# Editing a nanobody against an Azospirillaceae inclusion body protein

The target is an inclusion body protein from Azospirillaceae, possibly a single domain of it.

Target sequence: MSTIDIDVVIDTQAVQGLALNPNNSSSNPLPIGHNYAYMITQPKYTISGQATGDLTIRAQEDDVVRWWTVSLYADQRVYAIVYNITKIYSTDPTVITDFIYSTHAQSIPIPNAGNFTQYTMKNEDVSYIQANVEATGSESYGVSFYLVQINADGSNSVVGYYNWDPKITVNN

Starting nanobody, numbered sequentially along its chain: QVQLQESGGGLVQAGGSLRLSCAASGSLDDLDNLTWYRQAPGKQREWVATMWRYGKAFYASSVEGRFTLSRDNAKNTVYLQMNSLKPEDTAVYYCNLEKDGGNYWGQGTQVTVSS

This is the structural model for those sequences.
Amino acid sequence: MSTIDIDVVIDTQAVQGLALNPNNSSSNPLPIGHNYAYMITQPKYTISGQATGDLTIRAQEDDVVRWWTVSLYADQRVYAIVYNITKIYSTDPTVITDFIYSTHAQSIPIPNAGNFTQYTMKNEDVSYIQANVEATGSESYGVSFYLVQINADGSNSVVGYYNWDPKITVNN
Amino acid sequence: QVQLQESGGGLVQAGGSLRLSCAASGSLDDLDNLTWYRQAPGKQREWVATMWRYGKAFYASSVEGRFTLSRDNAKNTVYLQMNSLKPEDTAVYYCNLEKDGGNYWGQGTQVTVSS
């Protein structure tokens, strides 16, 4: 049994440039292509598409897969949140199941301004979505995320909701 | 570079049907996303329908049940079947293809639905 972490790096600036569909919401996200996110995992779990929106991973039954999200941009006022991982194609086998949506507190070291050889601990909440690998096969699954803009005045707002369909492949 | 050519537009009576084609100069294998938009005179361009790489299709509520996406990979062509057309469907229809990091547009085809 292994835990397979997938960093979902979202090009938040490119995504912000997309025109939203009517009635865009968490239940009606904009379907987008595969060039707005870069999914990254260890090479031993990669079948194809490392650091693309088309990452196909090798996993085994009883492995755990976790998705967590960062923006591509370090100096950002737009944050991306992956909020749902779903089955998309009824003709695919069900390969991932038992989803857990996790948020927990974590103490994180932050380098000191003016001296990066020293750090200060900061408490942050971190989150991910987790699933169990249930079966062999290939399943195209939906990854849904939204963008939150942080305004200069300290207010925030949802920019939009989006999804695309990467693949997971399990071989024995 | 991929070139796109829309065709199949024209004049049709309300209640009629048209099939639009978006022919690509290259393979549709590994397409990321194919979207139809439409734009009526004096209005902003609106999203109509999207097909994902593996065939899932999404439709604007105004066309759902009347419009259907399909594709023929051997001909490198995506189709928009438009049934039960209404005067409100009158617009220039554009196809947009995302593939290999590229974003490609056709030149548009006019659809006119008379009452």
């Amino acid at each position: 049994m292994s835990t397979i972490d997938i960093d979902v790096v979202i090009d938040t600036q490119a995504v912000q440039g997309l025109a939203l569909n009517p009635n865009n919401s968490s239940s009606n996200p904009l379907p987008i292509g595969h060039n707005y996110a870069y999914m990254i995992t260890q090479p031993k779990y990669t079948i194809s598409g490392q650091a693309t929106g088309d990452l196909t991973i090798r996993a085994q039954e009883d492995d755990v897969v976790r998705w967590w999200t960062v923006s591509l941009y370090a100096d950002q006022r737009v944050y991306a949140i992956v909020y749902n991982i779903t089955k998309i194609y009824s003709t695919d086998p069900t390969v991932i199941t038992d989803f857990i949506y996790s948020t927990h507190a974590q103490s994180i070291p932050i380098p000191n301004a003016g001296n990066f050889t020293q750090y200060t601990m900061k408490n942050e909440d971190v989150s991910y979505i987790q699933a169990n690998v249930e079966a062999t096969g290939s399943e195209s699954y939906g990854v849904s995320f939204y963008l939150v803009q942080i305004n200069a005045d300290g207010s925030n707002s949802v920019v939009g909701y989006y999804n695309w369909d990467p693949k997971i492949t399990v071989n024995n | 570079q991929v070139q796109l050519q829309e065709s199949g537009g024209g004049l049709v009576q309300a209640g009629g049907s048209l099939r639009l084609s978006c022919a690509a100069s290259g393979s549709l294998d590994d397409l990321d996303n194919l979207t139809w938009y439409r734009q009526a005179p004096g209005k902003q361009r609106e999203w109509v329908a999207t097909m994902w790489r593996y065939g899932k299709a999404f439709y604007a509520s105004s066309v759902e049940g009347r419009f259907t996406l399909s594709r023929d990979n051997a001909k490198n062509t995506v189709y928009l079947q438009m049934n039960s057309l209404k005067p409100e469907d009158t617009a220039v229809y554009y196809c947009n293809l995302e593939k290999d990091g590229g974003n490609y547009w056709g030149q548009g085809t006019q659809v006119t639905v008379s009452s």

The structures and binding effects described here all come from computation, not from measurement.

## 1. Position 33

What happens when the binder's CDR1 changes from asparagine 33 to threonine?

Result: The edit is predicted to improve binding, and the variant becomes the running best. Asn33 hydrogen-bonds to the backbone of target Pro31 and packs against Ile32 and Gly33, whereas Thr33 keeps only the Ile32 contact. The contacts do not explain the gain.

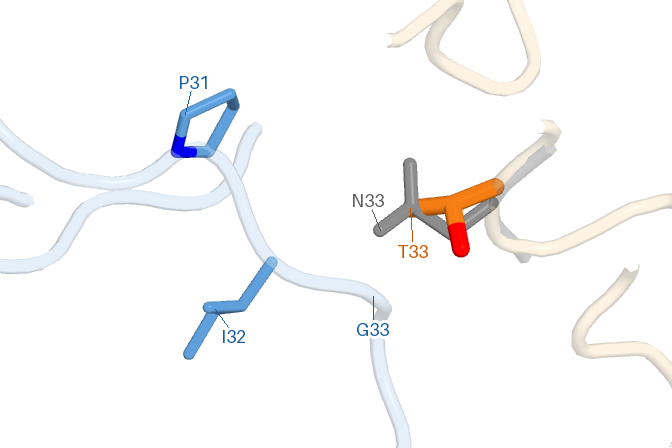
Asparagine 33 to threonine near target Pro31, Ile32 and Gly33, with the old side chain gray, the new one orange and target residues blue. Here and below, any dashes link polar atoms that lie close in one sampled model; the text counts only contacts that most of the models share.

## 2. Position 98

How does the binder fare with glutamate 98 to asparagine, in CDR3?

Result: Computed binding goes down sharply, and the edit is dropped. Glu98 rests against target Tyr36 and hydrogen-bonds to it, while the shorter, neutral Asn98 only grazes Asn35 and Tyr36. Binder Asp32 also loses its hydrogen bond to target Asn35. Reach seems to matter here.

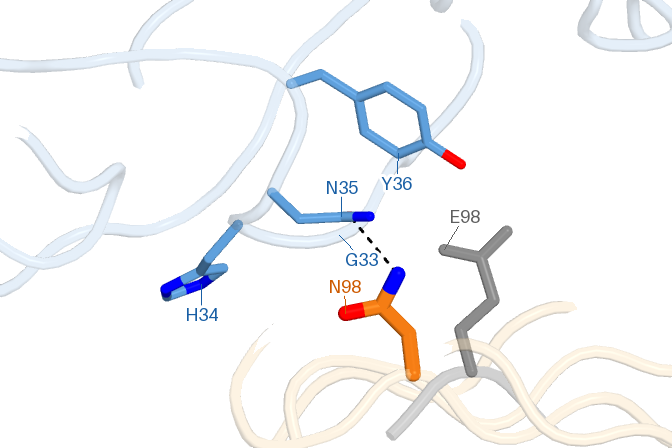
Glutamate 98 to asparagine, beside target Asn35 and Tyr36.

## 3. Position 54

What does tyrosine 54 to lysine do in the binder's CDR2?

Result: This variant ranks higher and is the new running best. Tyr54 lies against target Tyr89 and Lys167. Lys54 keeps Tyr89, touches Ser140 and forms a salt bridge with target Asp92. That charge pair probably outweighs two losses: binder Trp52's contact with target Ile88, and binder Lys56's backbone hydrogen bond to Tyr89.

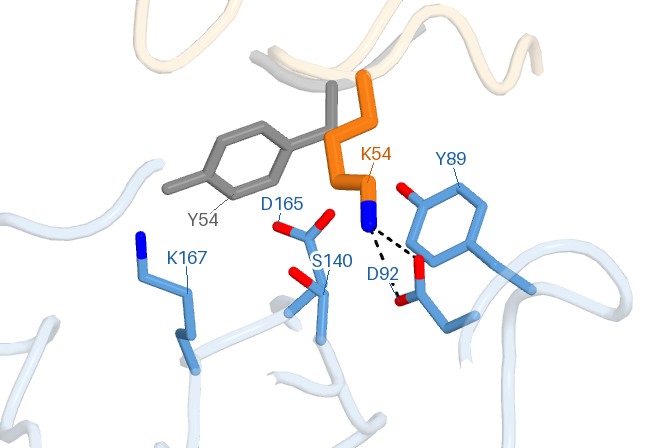
Tyrosine 54 to lysine, with target Tyr89, Asp92, Ser140 and Lys167.

## 4. Positions 33, 54 and 57

What if the binder takes threonine 33 to leucine, lysine 54 to tyrosine and alanine 57 to leucine together?

Result: The combination is predicted to impair binding and is set aside. Leu33 adds a contact with target Gly33, and position 57 has no lasting contact either way. Tyr54 regains target Lys167 but gives up the Asp92 salt bridge. That loss is a plausible cause, given variant 3, though it is not isolated here.

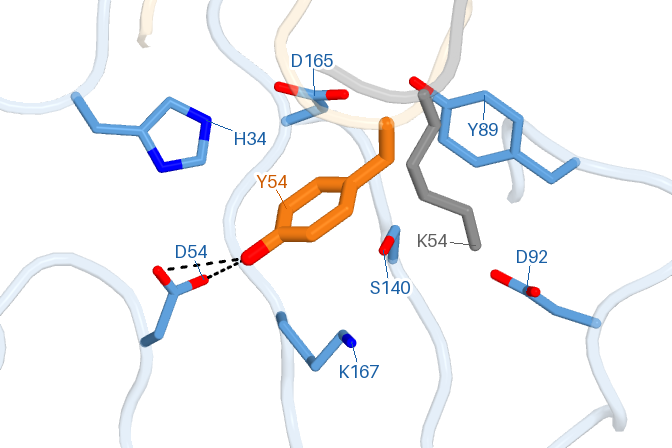
Lysine 54 to tyrosine, with target Tyr89, Asp92, Ser140 and Lys167.

## 5. Position 56

Does lysine 56 to arginine, in the binder's CDR2, make a difference?

Result: Computed binding is about level, so Lys56 stays. Lysine touches target Ile88 and Tyr89, and arginine only Tyr89. Either long, positive side chain appears acceptable.

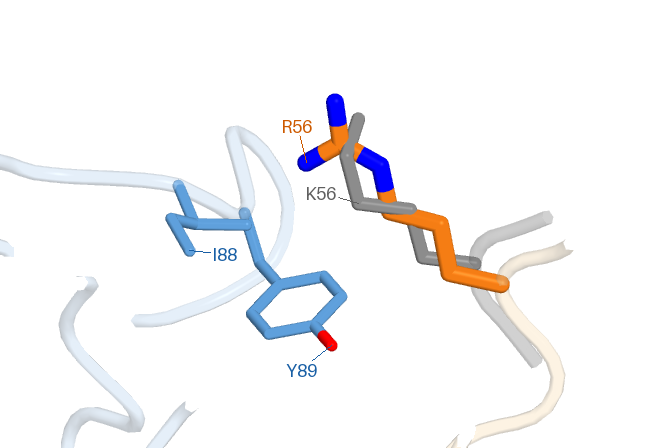
Lysine 56 to arginine, beside target Ile88 and Tyr89.

## 6. Position 50

What follows from threonine 50 to tyrosine in the binder's CDR2?

Result: By the model, this variant is far less likely to bind, and Thr50 stays. Both residues pack against target Pro31, and tyrosine adds a hydrogen bond to its backbone. However, binder Thr33, Trp47 and Glu98 lose their packing on target Ile32, Pro31 and Tyr36, respectively. The bulky ring may push its neighbours off the target.

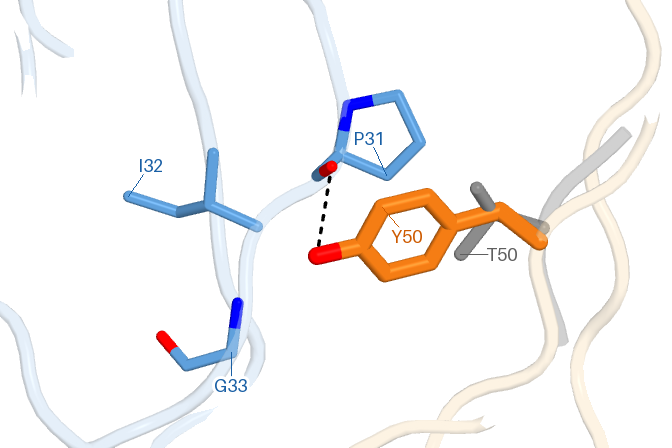
Threonine 50 to tyrosine, near target Pro31, Ile32 and Gly33.

## 7. Positions 31, 56 and 101

What comes of leucine 31 to aspartate, lysine 56 to arginine and glycine 101 to tryptophan, one edit in each binder CDR?

Result: The variant is predicted to bind more tightly, and all three edits enter the running best. Leu31 has no stable contact, but Asp31 forms a salt bridge with target Lys167, despite lying near the like-charged Asp54. Gly101 only brushes target Asn35, while Trp101 hydrogen-bonds to it through the backbone and packs against Asn35, Tyr38 and Thr52. Arg56 again touches only target Tyr89.

The binder also shifts. Its framework Tyr37 meets target Ala19 and its Trp47 gains a backbone hydrogen bond to target Asn21, while its Asp32 lets go of target His34 and Asn35. Since Arg56 alone changes little, Asp31 and Trp101 are the likelier contributors, but their shares cannot be separated.

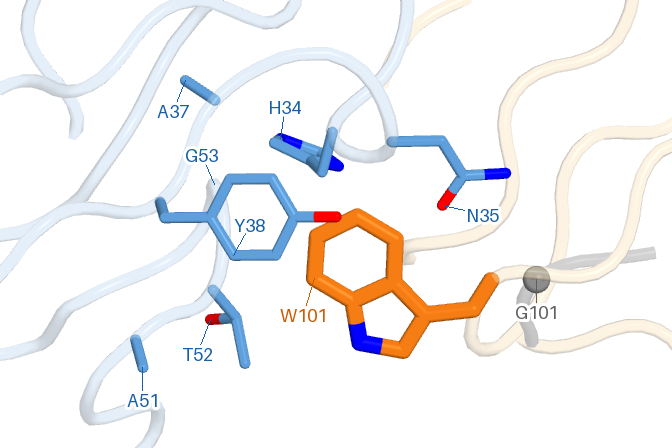
Glycine 101 to tryptophan, with target Asn35, Tyr38 and Thr52.

## 8. Positions 53, 58 and 98

How does the binder respond to arginine 53 to lysine, phenylalanine 58 to valine and glutamate 98 to glutamine?

Result: It ranks far lower, and none of the edits is kept. Arg53 forms salt bridges with target Asp54 and Asp165, whereas Lys53 keeps only the first and stops packing against Tyr89 and Lys167. Val58 still touches target Pro31, and Gln98 still hydrogen-bonds to target Tyr36. Binder Trp101 loses its backbone bond to target Asn35. Arginine's broad charged tip may serve two acids better than lysine's, but any of the edits could contribute.

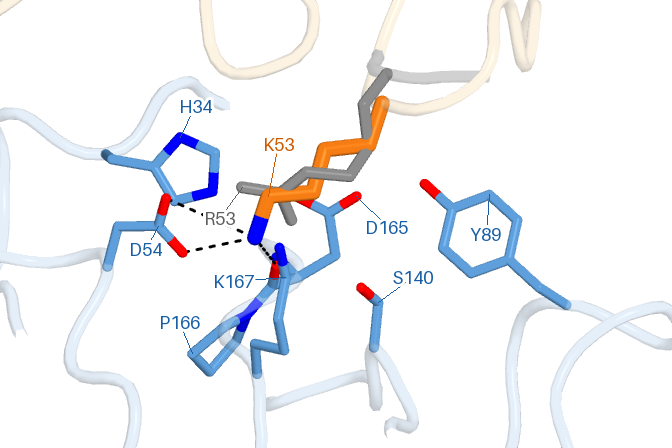
Arginine 53 to lysine, with target Asp54, Tyr89, Asp165 and Lys167.

## 9. Position 102

What is the effect of glycine 102 to tyrosine in the binder's CDR3?

Result: The ranking hardly moves, and Gly102 remains. Both residues hydrogen-bond to target Asn35 through the backbone, so the ring adds no contact. Binder Glu98 loses its hydrogen bond to target Tyr36 and gains packing on Gly33, suggesting that this bond alone does not explain variant 2.

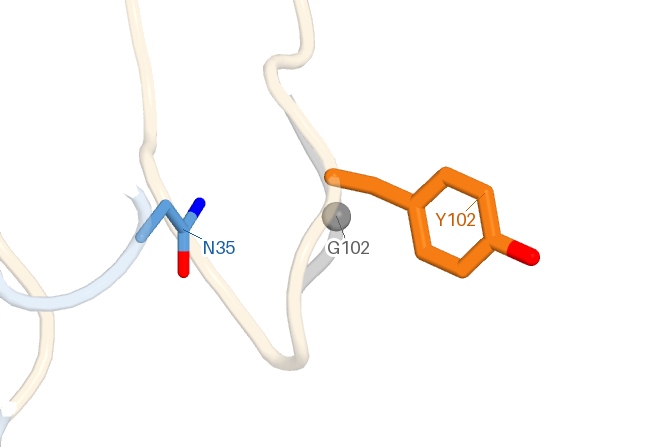
Glycine 102 to tyrosine, beside target Asn35.

## 10. Positions 52, 101 and 102

What happens to the binder with tryptophan 52 to methionine, tryptophan 101 to glycine and glycine 102 to glutamate?

Result: Computed binding goes down steeply, leaving the running best unchanged. Trp52, in CDR2, spans target Pro31, Ile88, Asn163, Trp164 and Asp165 and hydrogen-bonds to the Ile32 backbone. Met52 retains only Pro31 and Trp164. Gly101 and Glu102 keep their backbone bonds to target Asn35, but Trp101's packing is gone. Removing two large rings probably costs too much buried surface.

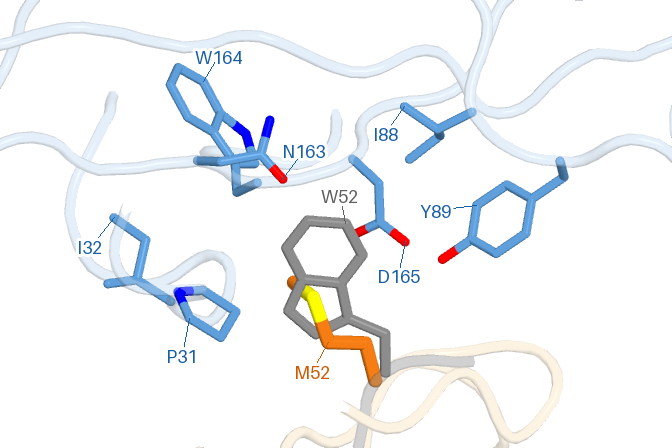
Tryptophan 52 to methionine, with target Pro31, Ile32, Ile88 and Asn163 to Asp165.

## 11. Positions 50, 53 and 56

What about threonine 50 to tyrosine, arginine 53 to asparagine and arginine 56 to lysine, all in the binder's CDR2?

Result: The variant ranks much lower and is discarded. The model cannot place it reliably on the target, so its contacts are unknown. Tyr50 is already costly alone, and neutral Asn53 cannot form arginine's salt bridges, so both are suspects.

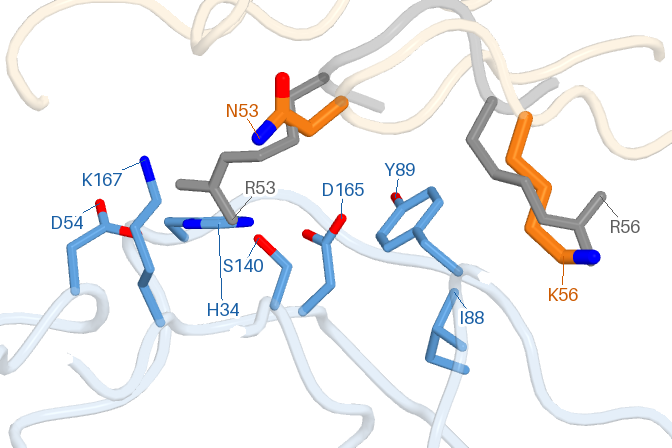
Arginine 53 to asparagine and arginine 56 to lysine, with target Asp54, Ile88, Tyr89 and Asp165.

## 12. Positions 33, 52 and 101

Where do threonine 33 to phenylalanine, tryptophan 52 to methionine and tryptophan 101 to serine leave the binder?

Result: It is predicted to bind much more weakly, and the edits are dropped. Phe33 extends threonine's contact with target Gly33 to Pro31 and Ile32. Met52, however, reaches only target Pro31 and Asp165, and Ser101 makes no steady contact. As in variant 10, losing both tryptophans is the likely cause.

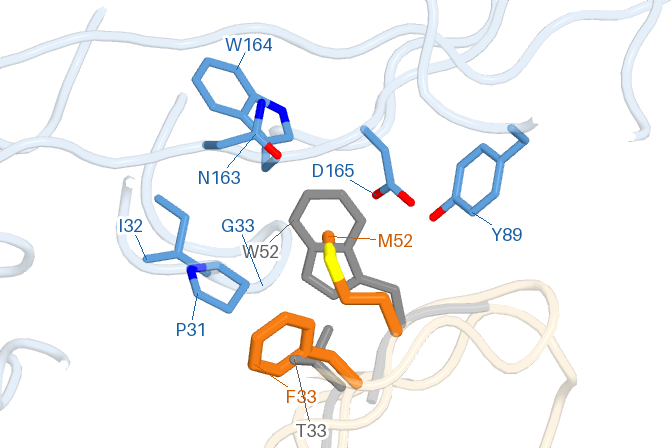
Tryptophan 52 to methionine and threonine 33 to phenylalanine, with target Pro31 to Gly33 and Asp165.

## 13. Position 103

Does asparagine 103 to aspartate, in the binder's CDR3, change anything?

Result: Predicted binding is essentially unchanged, and Asn103 stays. Asparagine has no lasting contact and aspartate only skims target Asn35, so the new charge probably has little to act on.

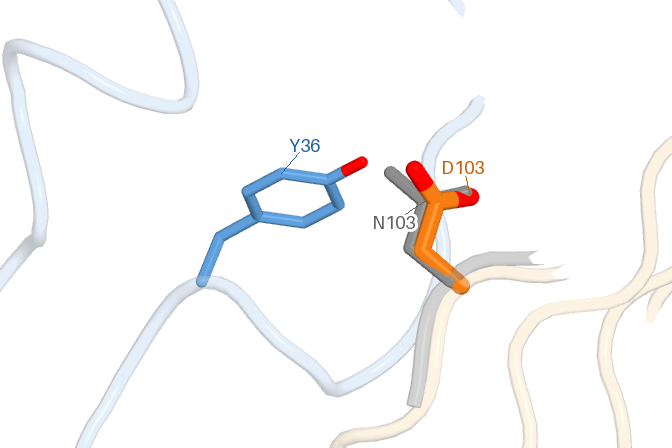
Asparagine 103 to aspartate, shown with target Tyr36.

## 14. Position 31

What does aspartate 31 to glutamate do in the binder's CDR1?

Result: The two rank about equally, so Asp31 is retained. Each forms a salt bridge with target Lys167 while lying near target Asp54. Either length of acid seems to fit.

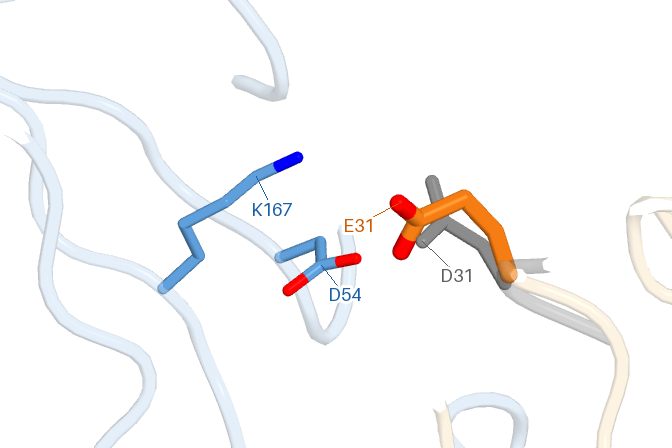
Aspartate 31 to glutamate, with target Asp54 and Lys167.

## 15. Position 53

How does the binder fare with arginine 53 to phenylalanine?

Result: Computed binding goes down, and Arg53 stays. Besides its salt bridges with target Asp54 and Asp165, arginine makes hydrogen bonds involving the backbone with Tyr89 and Asp165. Phe53 holds no steady contact, probably because an uncharged ring offers these acids little.

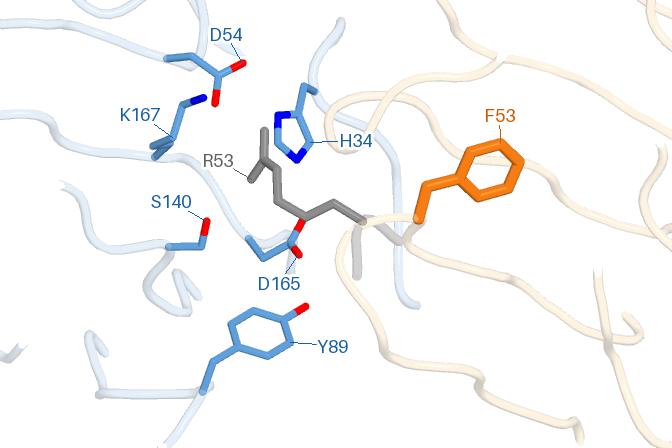
Arginine 53 to phenylalanine, with target Asp54, Tyr89 and Asp165.

## 16. Position 52

What happens with tryptophan 52 to serine in the binder?

Result: The edit is predicted to impair binding severely and is not kept. Ser52 only grazes target Tyr89 and Asp165, giving up the broad packing and the hydrogen bond to Ile32. With Trp101 still present, this variant shows that the model depends on Trp52 in its own right.

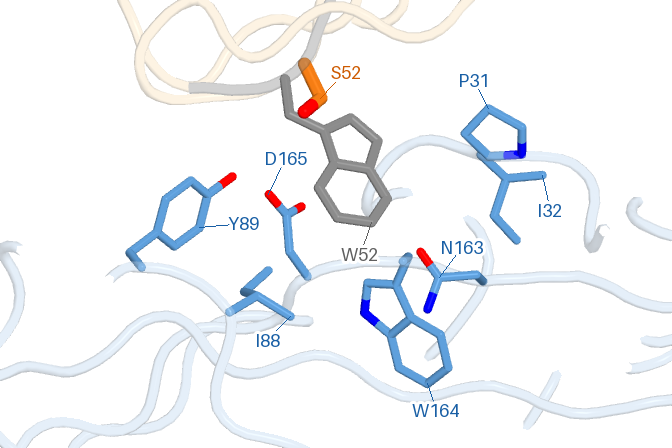
Tryptophan 52 to serine, with target Pro31, Ile32, Tyr89 and Asn163 to Asp165.

## 17. Position 50

What does threonine 50 to aspartate do to the binder?

Result: The model finds it far less likely to bind, so Thr50 remains. No trustworthy arrangement of the complex emerges. Threonine rests against target Pro31, and burying a charge beside that nonpolar ring would plausibly be costly.

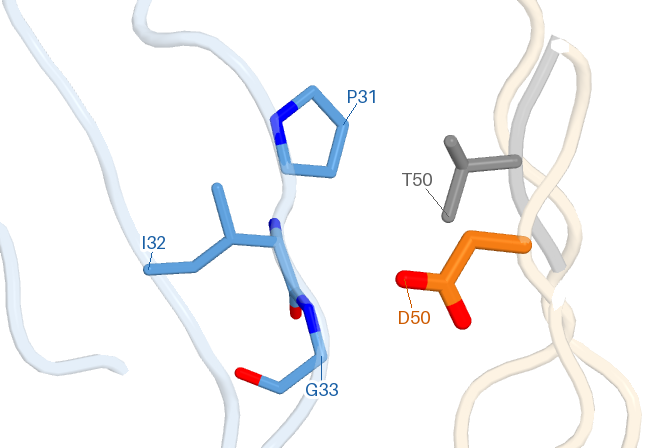
Threonine 50 to aspartate, near target Pro31, Ile32 and Gly33.

## 18. Position 53

What is the effect of arginine 53 to tyrosine in the binder?

Result: This variant ranks far lower and is not adopted. Tyr53 keeps the backbone hydrogen bond to target Tyr89 and packs against Tyr89 and Ser140, but both salt bridges disappear, which probably drives the fall. The contacts do not explain why it falls further than Phe53.

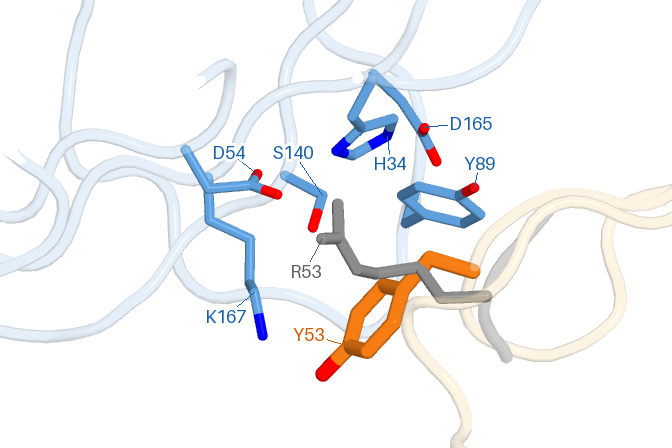
Arginine 53 to tyrosine, with target Asp54, Tyr89, Ser140 and Asp165.

## The overall best

Variant 7 is the best design, ranking far above the start with a confidently predicted interface. It carries leucine 31 to aspartate, asparagine 33 to threonine, tyrosine 54 to lysine, lysine 56 to arginine and glycine 101 to tryptophan.

Final sequence: QVQLQESGGGLVQAGGSLRLSCAASGSLDDDDTLTWYRQAPGKQREWVATMWRKGRAFYASSVEGRFTLSRDNAKNTVYLQMNSLKPEDTAVYYCNLEKDWGNYWGQGTQVTVSS

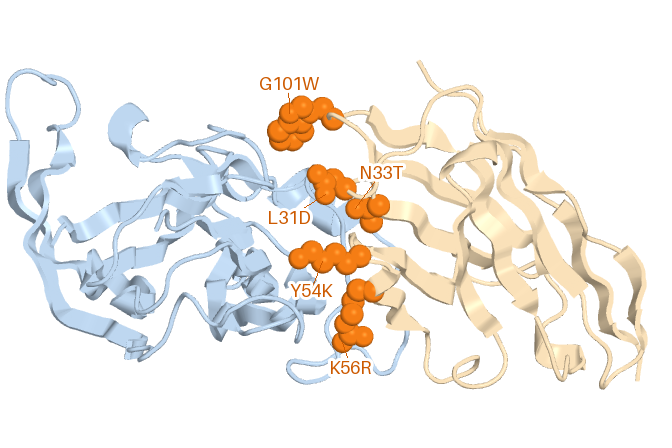
The whole final complex, with the target pale blue, the binder pale orange and side chains that differ from the start as orange spheres.

## What this target wants from a binder

The predictions favor an interface centred on CDR2. Binder Trp52 supplies a broad ring between target Pro31 and the Asn163 to Asp165 stretch, while small, neutral Thr50 rests on Pro31. Positive side chains meet the target's acids: binder Arg53 pairs with Asp54 and Asp165, and binder Lys54 with Asp92. Binder position 56 accepts lysine or arginine.

Around this core, the predictions favor threonine over asparagine at binder position 33 and the reach of Glu98 toward target Tyr36. An acid at binder position 31 facing target Lys167, and binder Trp101 against target Asn35, Tyr38 and Thr52, are favored as a pair, with their separate value untested.

The changes to avoid in the binder, by the model, are shrinking Trp52, putting a bulky ring or an acid at position 50, replacing Arg53 with an aromatic residue, and shortening Glu98 to asparagine.